# Interface mutations in a minibinder directed at a sunflower protein

The target was Pentapeptide from Helianthus annuus, possibly a single domain of it, with the sequence: MLAAMFSGRHTLCKDSEKCLKGVDFSFASLRKVIFSGANLHHAQFQGADAENTNFQNATLTGCEFTKANLRGALLAGANLRNANLHCSQLCNVDLRSARLEGAKMRKANLKGANLQRACLVGVDLTDTVSNFDS

The starting design was a 64-residue minibinder with the sequence: MIDAKVYELPDEGKLRYLIYITYKLKGERRRKVFPVTVKSEEELEEKVEEAIEEVEEEIEELEQ

Co-folded model of the target and the binder:
């Protein structure tokens, strides 16, 4: 195992309730990741590629998604209160029943997004793009 | 120069982990993540070693 000879360390965090808070995923590829139910409070996703990533029922309060690719992401039931989604790509996202109170979504692309039963109180939607295919 | 961290994901019916690797490539700090579902902690260690090897191969390819 070449990696074991050169790594020198391997850190395992088993407390899923606390381990993912604030983790920096900026510019990471997250396409195959399933975060359903995860506590990602204040995690950083600036510029991340989260196309089709599963965030169903995740806690994403205060997360930074500026310029993230969230095309087709599964966000049903997610808690996105006060999240920053400025300039994010939210084409065809599933936001059914999502909590978006206080979220910033300036210049976000929401074409084809499903916002059924989402809570949008206090959301900043300035310069957003919406359904052009209707 | 390769740092590996492993985060447990919520799913008590399955052993799901996120392998989080930070490394330097041409002086830049990079991140690569590997989601895995495993049957045992032994398999988790095998997947971590595979992920580190993949990053090492990337470094060798792109720095030469």
């Amino acid at each position: 195992m070449l990696a074991a000879m050169f790594s020198g360390r391997h850190t395992l965090c088993k407390d899923s309730e606390k381990c993912l808070k604030g983790v920096d995923f900026s510019f990471a590829s997250l396409r195959k990741v399933i975060f359903s139910g995860a506590n990602l409070h204040h995690a950083q996703f600036q510029g991340a590629d989260a196309e089709n990533t599963n965030f169903q029922n995740a806690t994403l309060t205060g997360c930074e998604f500026t310029k993230a690719n969230l095309r087709g992401a599964l966000l049903a039931g997610a808690n996105l209160r006060n999240a920053n989604l400025h300039c994010s790509q939210l084409c065809n996202v599933d936001l059914r029943s999502a909590r978006l109170e206080g979220a910033k979504m300036r210049k976000a692309n929401l074409k084809g997004a499903n916002l059924q039963r989402a809570c949008l109180v206090g959301v900043d939607l300035t310069d957003t793009v919406s359904n052009f295919d209707s | 120069m390769i740092d590996a961290k492993v985060y447990e994901l919520p799913d008590e019916g399955k052993l799901r982990y996120l392998i989080y690797i930070t490394y330097k490539l041409k002086g830049e700090r990079r991140r690569k993540v590997f989601p895995v579902t495993v049957k045992s902690e032994e398999e988790l260690e095998e997947k971590v070693e595979e992920a580190i090897e993949e990053v090492e191969e990337e470094i060798e390819e792109l720095e030469q």

## The site

The binder's first strand paired with the target's short H10–L12 strand and the adjoining C13. Its second and third strands lay against target loops bearing V23, D24, F25, L30, V33 and F35, while its helix reached target H10 and K14. All structures and binding effects described here were inferred by computation, not observed. Each candidate was made from the running best, initially the starting design, and compared with it.

## The sheet face and its flanks

As a result of R16L and E41W, predicted affinity toward the target was lost. L16 still touched target I34 but could not donate arginine's hydrogen bond to that backbone. W41 exchanged a salt bridge with target K14 for packing against target M5, L12 and K14. The added packing, and a new salt bridge from binder E49 to target R9, apparently did not repay the lost polar contacts.

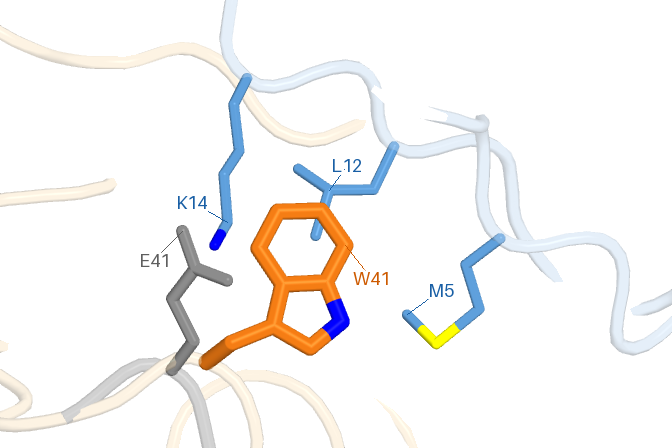
E41W is shown near target M5, L12 and K14, with the old side chain in gray, the new one in orange and target residues in blue. Only one of the repeated predictions is pictured each time, with dashes for its possible hydrogen bonds; some don't hold up in repeat predictions, and the text doesn't count them.

Binding was next assessed for the Y20L, R31W variant, which was predicted to bind far less strongly than the running best. Binder Y20 had rested on target V23, D24 and F25 and hydrogen-bonded to the D24 backbone. Binder R31 had formed a salt bridge with target D24 and bonded to the target backbone at D24 and S26. No reliable complex emerged, plausibly because these hydrophobic replacements left the acidic loop without its partners.

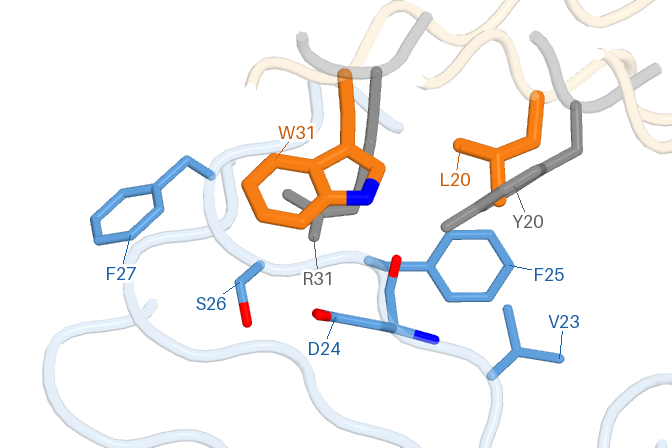
R31W and Y20L are shown beside target V23 to F27.

The modelled complex between the target and the V6A, Y20L, R31W variant was much less tight than that of the running best. Alanine offered less surface than binder V6 had placed against target H10 and L12. However, the other two mutations had already sufficed to leave the binding mode uncertain, so its own effect could not be read.

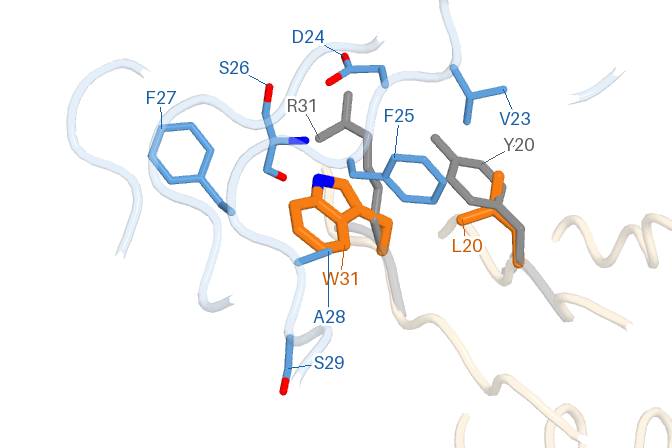
R31W and Y20L, superimposed on the earlier design's pose, are shown with target V23 to S29.

Y7M and Y20I, applied together, yielded a far looser predicted binder. The ring of binder Y7 had covered target C13, C19, L20 and V23, a nonpolar patch that flexible methionine may fill less well. Isoleucine, like leucine, had no side-chain donor for the target D24 backbone. The variant could not be placed dependably, and either mutation could have been responsible.

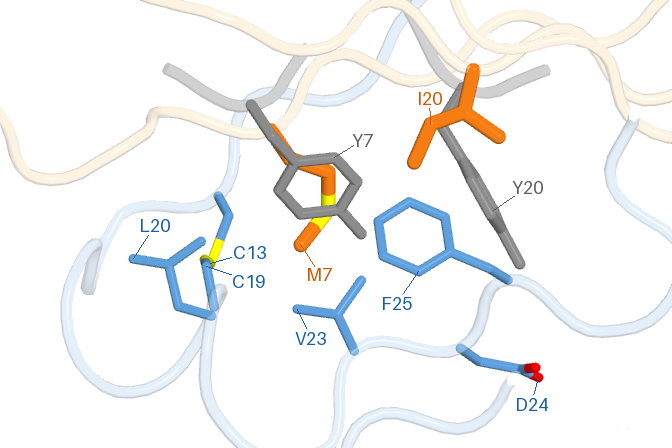
Y7M and Y20I are shown with target C13, C19, L20 and V23 to F25.

Y20W was then evaluated with I52T, and this candidate was predicted to bind much more weakly than the running best. Its position on the target was unresolved. Binder I52 had made no persistent target contact, which cast suspicion on the tryptophan, whose bulky, rigid ring might not present its donor to target D24. Threonine could also have disturbed the binder's helix.

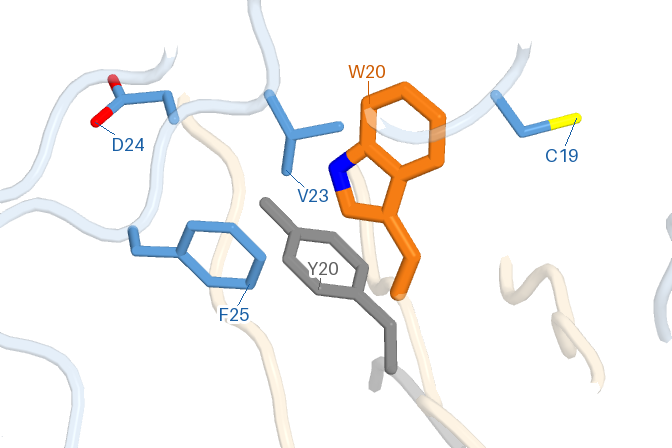
Y20W is shown near target C19, V23, D24 and F25.

## The helix and the margins of the sheet

Against the target, the E41Q, I52F, E53L variant performed worse than the running best in the predictions. Neutral Q41 gave up the salt bridge with target K14 and only grazed target L12, and binder R16 lost its bond to the target I34 backbone. F52 packed against target R9, while L53 remained out of contact. Again, added packing seemed insufficient to replace polar interactions.

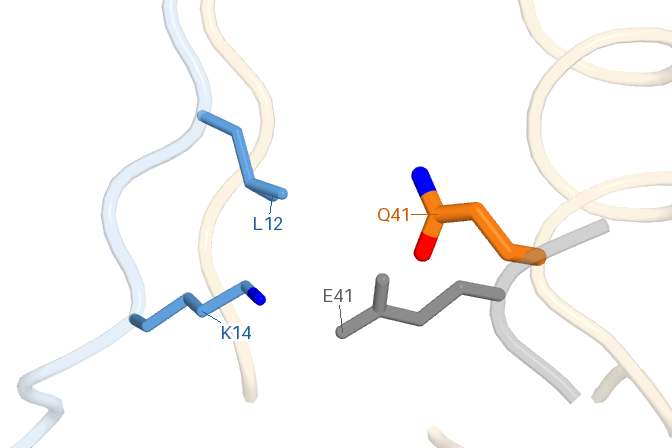
E41Q is shown beside target L12 and K14.

With E8D, P35I and E53M, a large amount of predicted affinity was lost, and no trustworthy pose remained. Binder E8 had paired with the target C13 backbone and leaned on target K14, whereas binder P35 had sat against target K32 and V33. Binder E53 had no lasting contact. Shortening the acid or replacing the compact proline could have upset the fit, but the effects were inseparable.

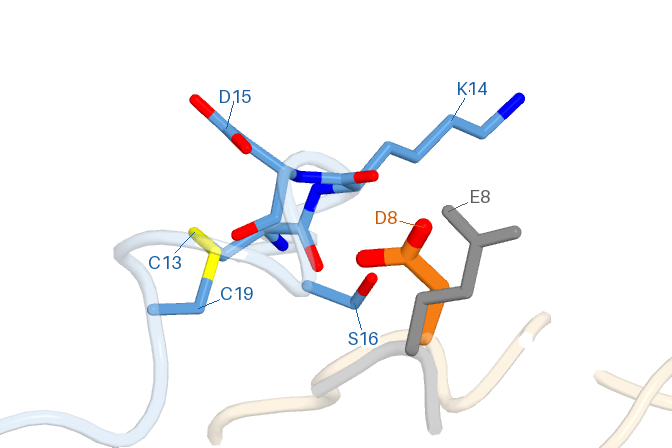
E8D, overlaid on the earlier design's pose, is shown with target C13 to S16 and C19.

When the D3Q, P10I, Y20L variant was assessed, its computed binding fell far below that of the running best. Binder D3 had lacked a stable contact, and binder P10 had touched target A38 from a loop that proline probably stiffened. The complex was poorly defined, as in every candidate carrying Y20L, so the loss could not be assigned to P10I.

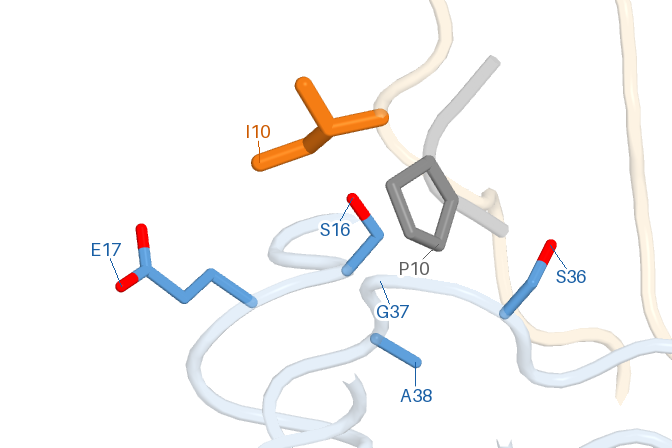
P10I is shown near target S16, E17 and S36 to A38.

The complex with the R16K, Y17F, E49L variant was predicted to be less tight than that of the running best, and its geometry was uncertain. Lysine kept the charge of binder R16 but perhaps not its reach to the target I34 backbone. Phenylalanine kept the ring with which binder Y17 had met target L12, and binder E49 had held no regular contact. These contacts did not clearly explain the result.

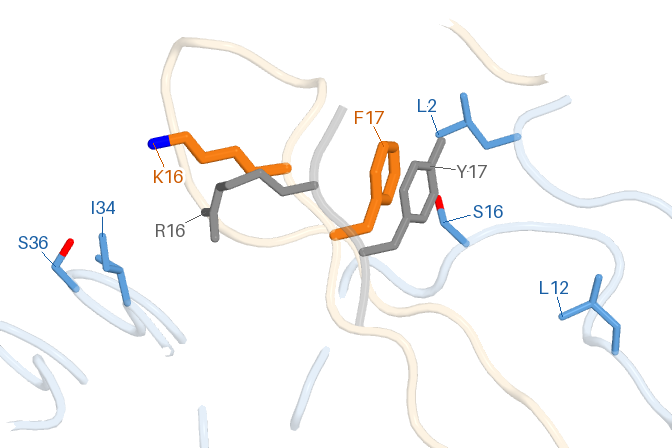
Y17F and R16K are shown with target L2, L12, S16, I34 and S36.

Introducing E41W, I52Y and E56Y yielded a looser binder in the model. W41 packed against target L12 and K14 without the salt bridge, Y52 and binder E49 met target F6, and Y56 found no partner. Meanwhile, binder A4 lost its backbone bond to target T11, binder L18 left target V33, and binder V48 left target H10. The new bulk may have gained peripheral contacts at the expense of central ones.

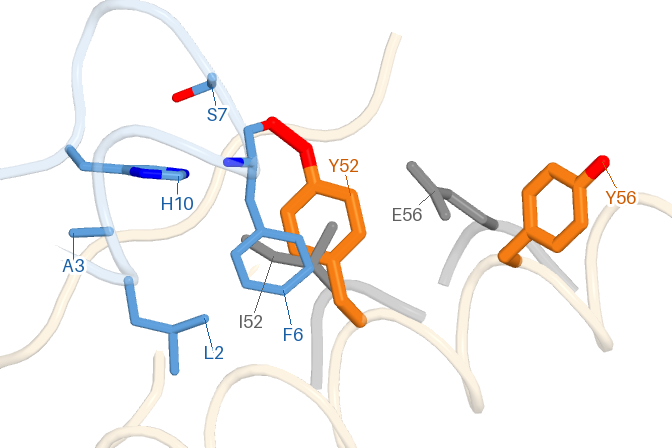
I52Y and E56Y are shown near target L2, A3, F6, S7 and H10.

R16D, E41D and E49D were evaluated together, and the resulting binder was expected to bind more weakly than the running best. D16 lost target I34, and the shorter D41 merely brushed target M5 instead of pairing with target K14. The binder shifted, parting its E8 from target C13 and K14 and its Y17 from target L12. A salt bridge from D49 to target R9 and packing of binder V33 on target A28 apparently did not compensate.

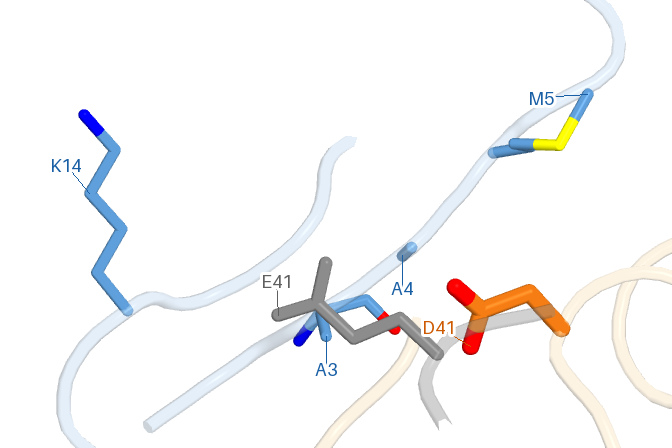
E41D is shown with target A3, A4, M5 and K14.

## Strand 1 and the surrounding surface

The Y7D, E8R, R16E variant performed far worse than the running best in the calculations, with no credible placement on the target. D7 put a charge where tyrosine had covered the patch around target C19, L20 and V23. R8 brought a positive side chain near target K14, and E16 could not normally donate a bond to the target I34 backbone. Any of these could have contributed.

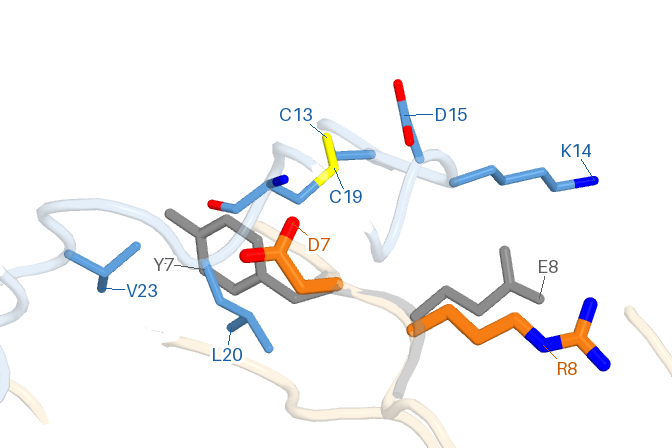
Y7D and E8R, laid over the earlier design's pose, are shown with target C13 to D15, C19, L20 and V23.

As a result of I2G and L18V, predicted affinity dropped sharply, and the binding mode became indeterminate. Binder I2 had not engaged the target consistently, whereas binder L18 had spanned target F25, V33 and F35. Valine was probably too short for this hydrophobic cluster, although the glycine might also have loosened the binder.

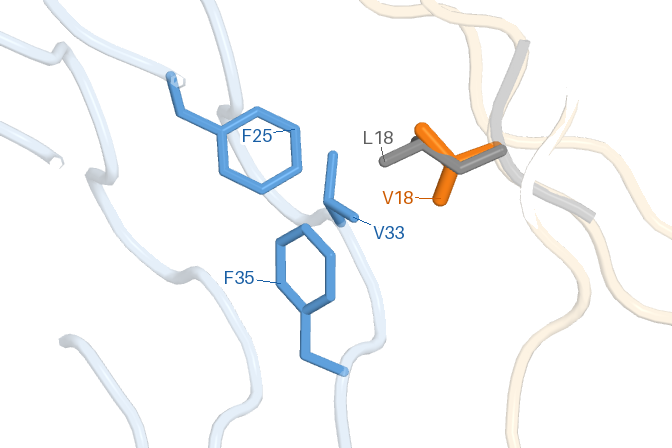
L18V is shown among target F25, V33 and F35.

Binding was assessed for the V6S, E8P, R29K variant, which was predicted to bind more strongly and became the running best. S6 retained valine's packing and backbone bonds while adding a hydrogen bond to target H10. P8 surrendered the backbone bond to target C13 and the contact with target K14, but its ring settled against target C13, S16 and C19. K29, like the arginine before it, made no sustained contact.

Binder A4 also gained a backbone bond to target R9, and binder E41 packed against target L12. Strand 1 thus seemed better seated, though no single mutation could be credited.

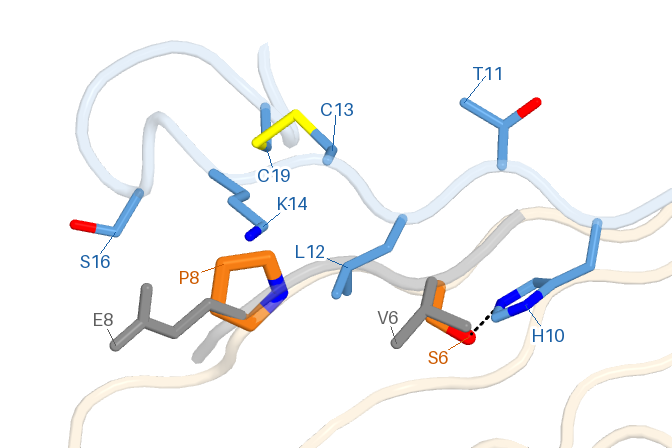
V6S and E8P are shown along target H10 to K14, with S16 and C19.

The complex between the target and the L9E, E45Q variant was computed to be much less tight than the new running best, and no convincing arrangement was found. Binder L9 had packed against target F35, an aromatic surface ill suited to a carboxylate. Binder E45 had hydrogen-bonded to target H10, an interaction that neutral glutamine might weaken.

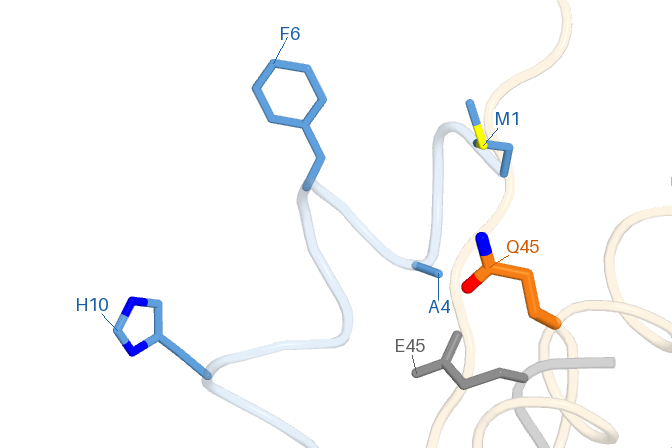
E45Q is shown near target M1, A4, F6 and H10.

D3M, Y20K and E49D, applied to the running best, yielded a tighter predicted binder and were carried forward. K20 preserved packing against target V23 and F25 and the bond to the target D24 backbone. Its slender chain and terminal donor could evidently do what leucine, isoleucine and tryptophan may not have, and its charge plausibly suited the acidic loop.

M3, like the aspartate it replaced, only skimmed target R9, and D49 lightly touched target A3 and A4. Binder K5 gained packing on target T11, while binder S6 left target L12 and binder R31 lost its bond to the target D24 backbone. The improvement belonged to the three mutations jointly.

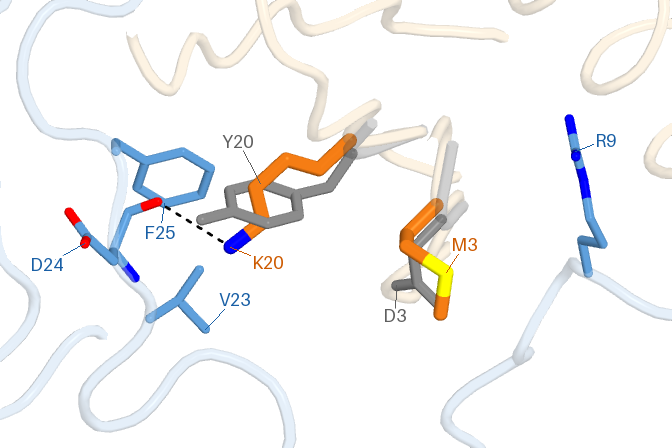
Y20K and D3M are shown with target R9, V23, D24 and F25.

D11G was evaluated with K24R, and this candidate was predicted to bind more strongly, so both mutations were retained. Neither binder position had a persistent target contact before or afterwards, and the contacts therefore did not explain the gain. Glycine may have eased the binder's loop.

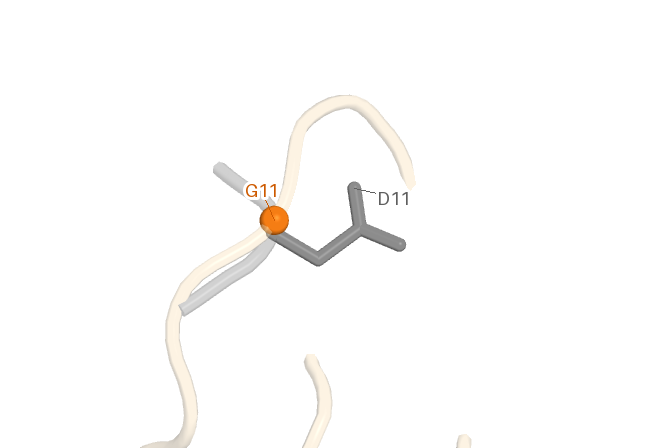
D11G is shown, with no target residue near enough to be drawn.

## The interface as a whole

The best design overall carried D3M, V6S, E8P, D11G, Y20K, K24R, R29K and E49D. It was predicted to bind far better than the starting design, through a confidently modelled interface.

Its sequence was: MIMAKSYPLPGEGKLRYLIKITYRLKGEKRRKVFPVTVKSEEELEEKVDEAIEEVEEEIEELEQ

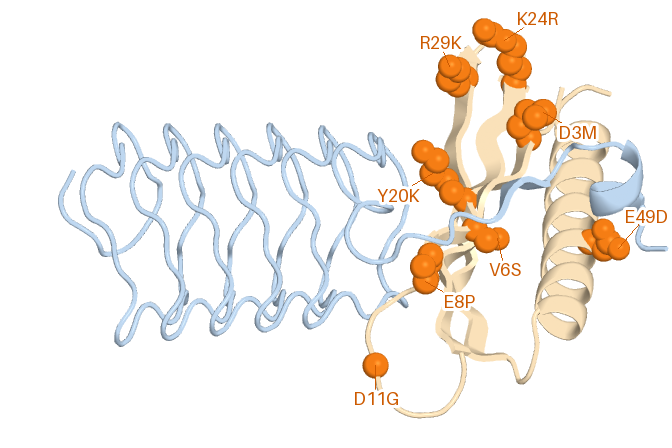
The final complex is shown with the target in pale blue, the binder in pale orange and the side chains that differ from the start as orange spheres.

The predictions favored a binder strand paired with the backbone of target R9, T11 and C13, with a small hydrogen-bonding side chain at binder position 6 beside target H10 and proline at position 8. They favored keeping the nonpolar contacts of binder Y7 with target C19, L20 and V23, of binder L9 with target F35, and of binder L18 with target F25, V33 and F35. Binder Y17, V33 and P35 extended this packing.

Long hydrogen-bond donors were preferred opposite the target's loop backbones: binder R16 at target I34, and binder K20 and R31 around target D24. On the binder's helix, the favored design kept E41 against target L12, E45 at target H10, D49 at the target A4 backbone and E56 paired with target R9.

The changes to avoid were hydrophobic replacements at binder positions 20 and 31, charges at 7 and 9, a shorter side chain at 18, substitutions at 16 and 41, and added aromatic bulk along the helix. Because every candidate combined mutations, these computed preferences were firmer for the combinations than for any single residue.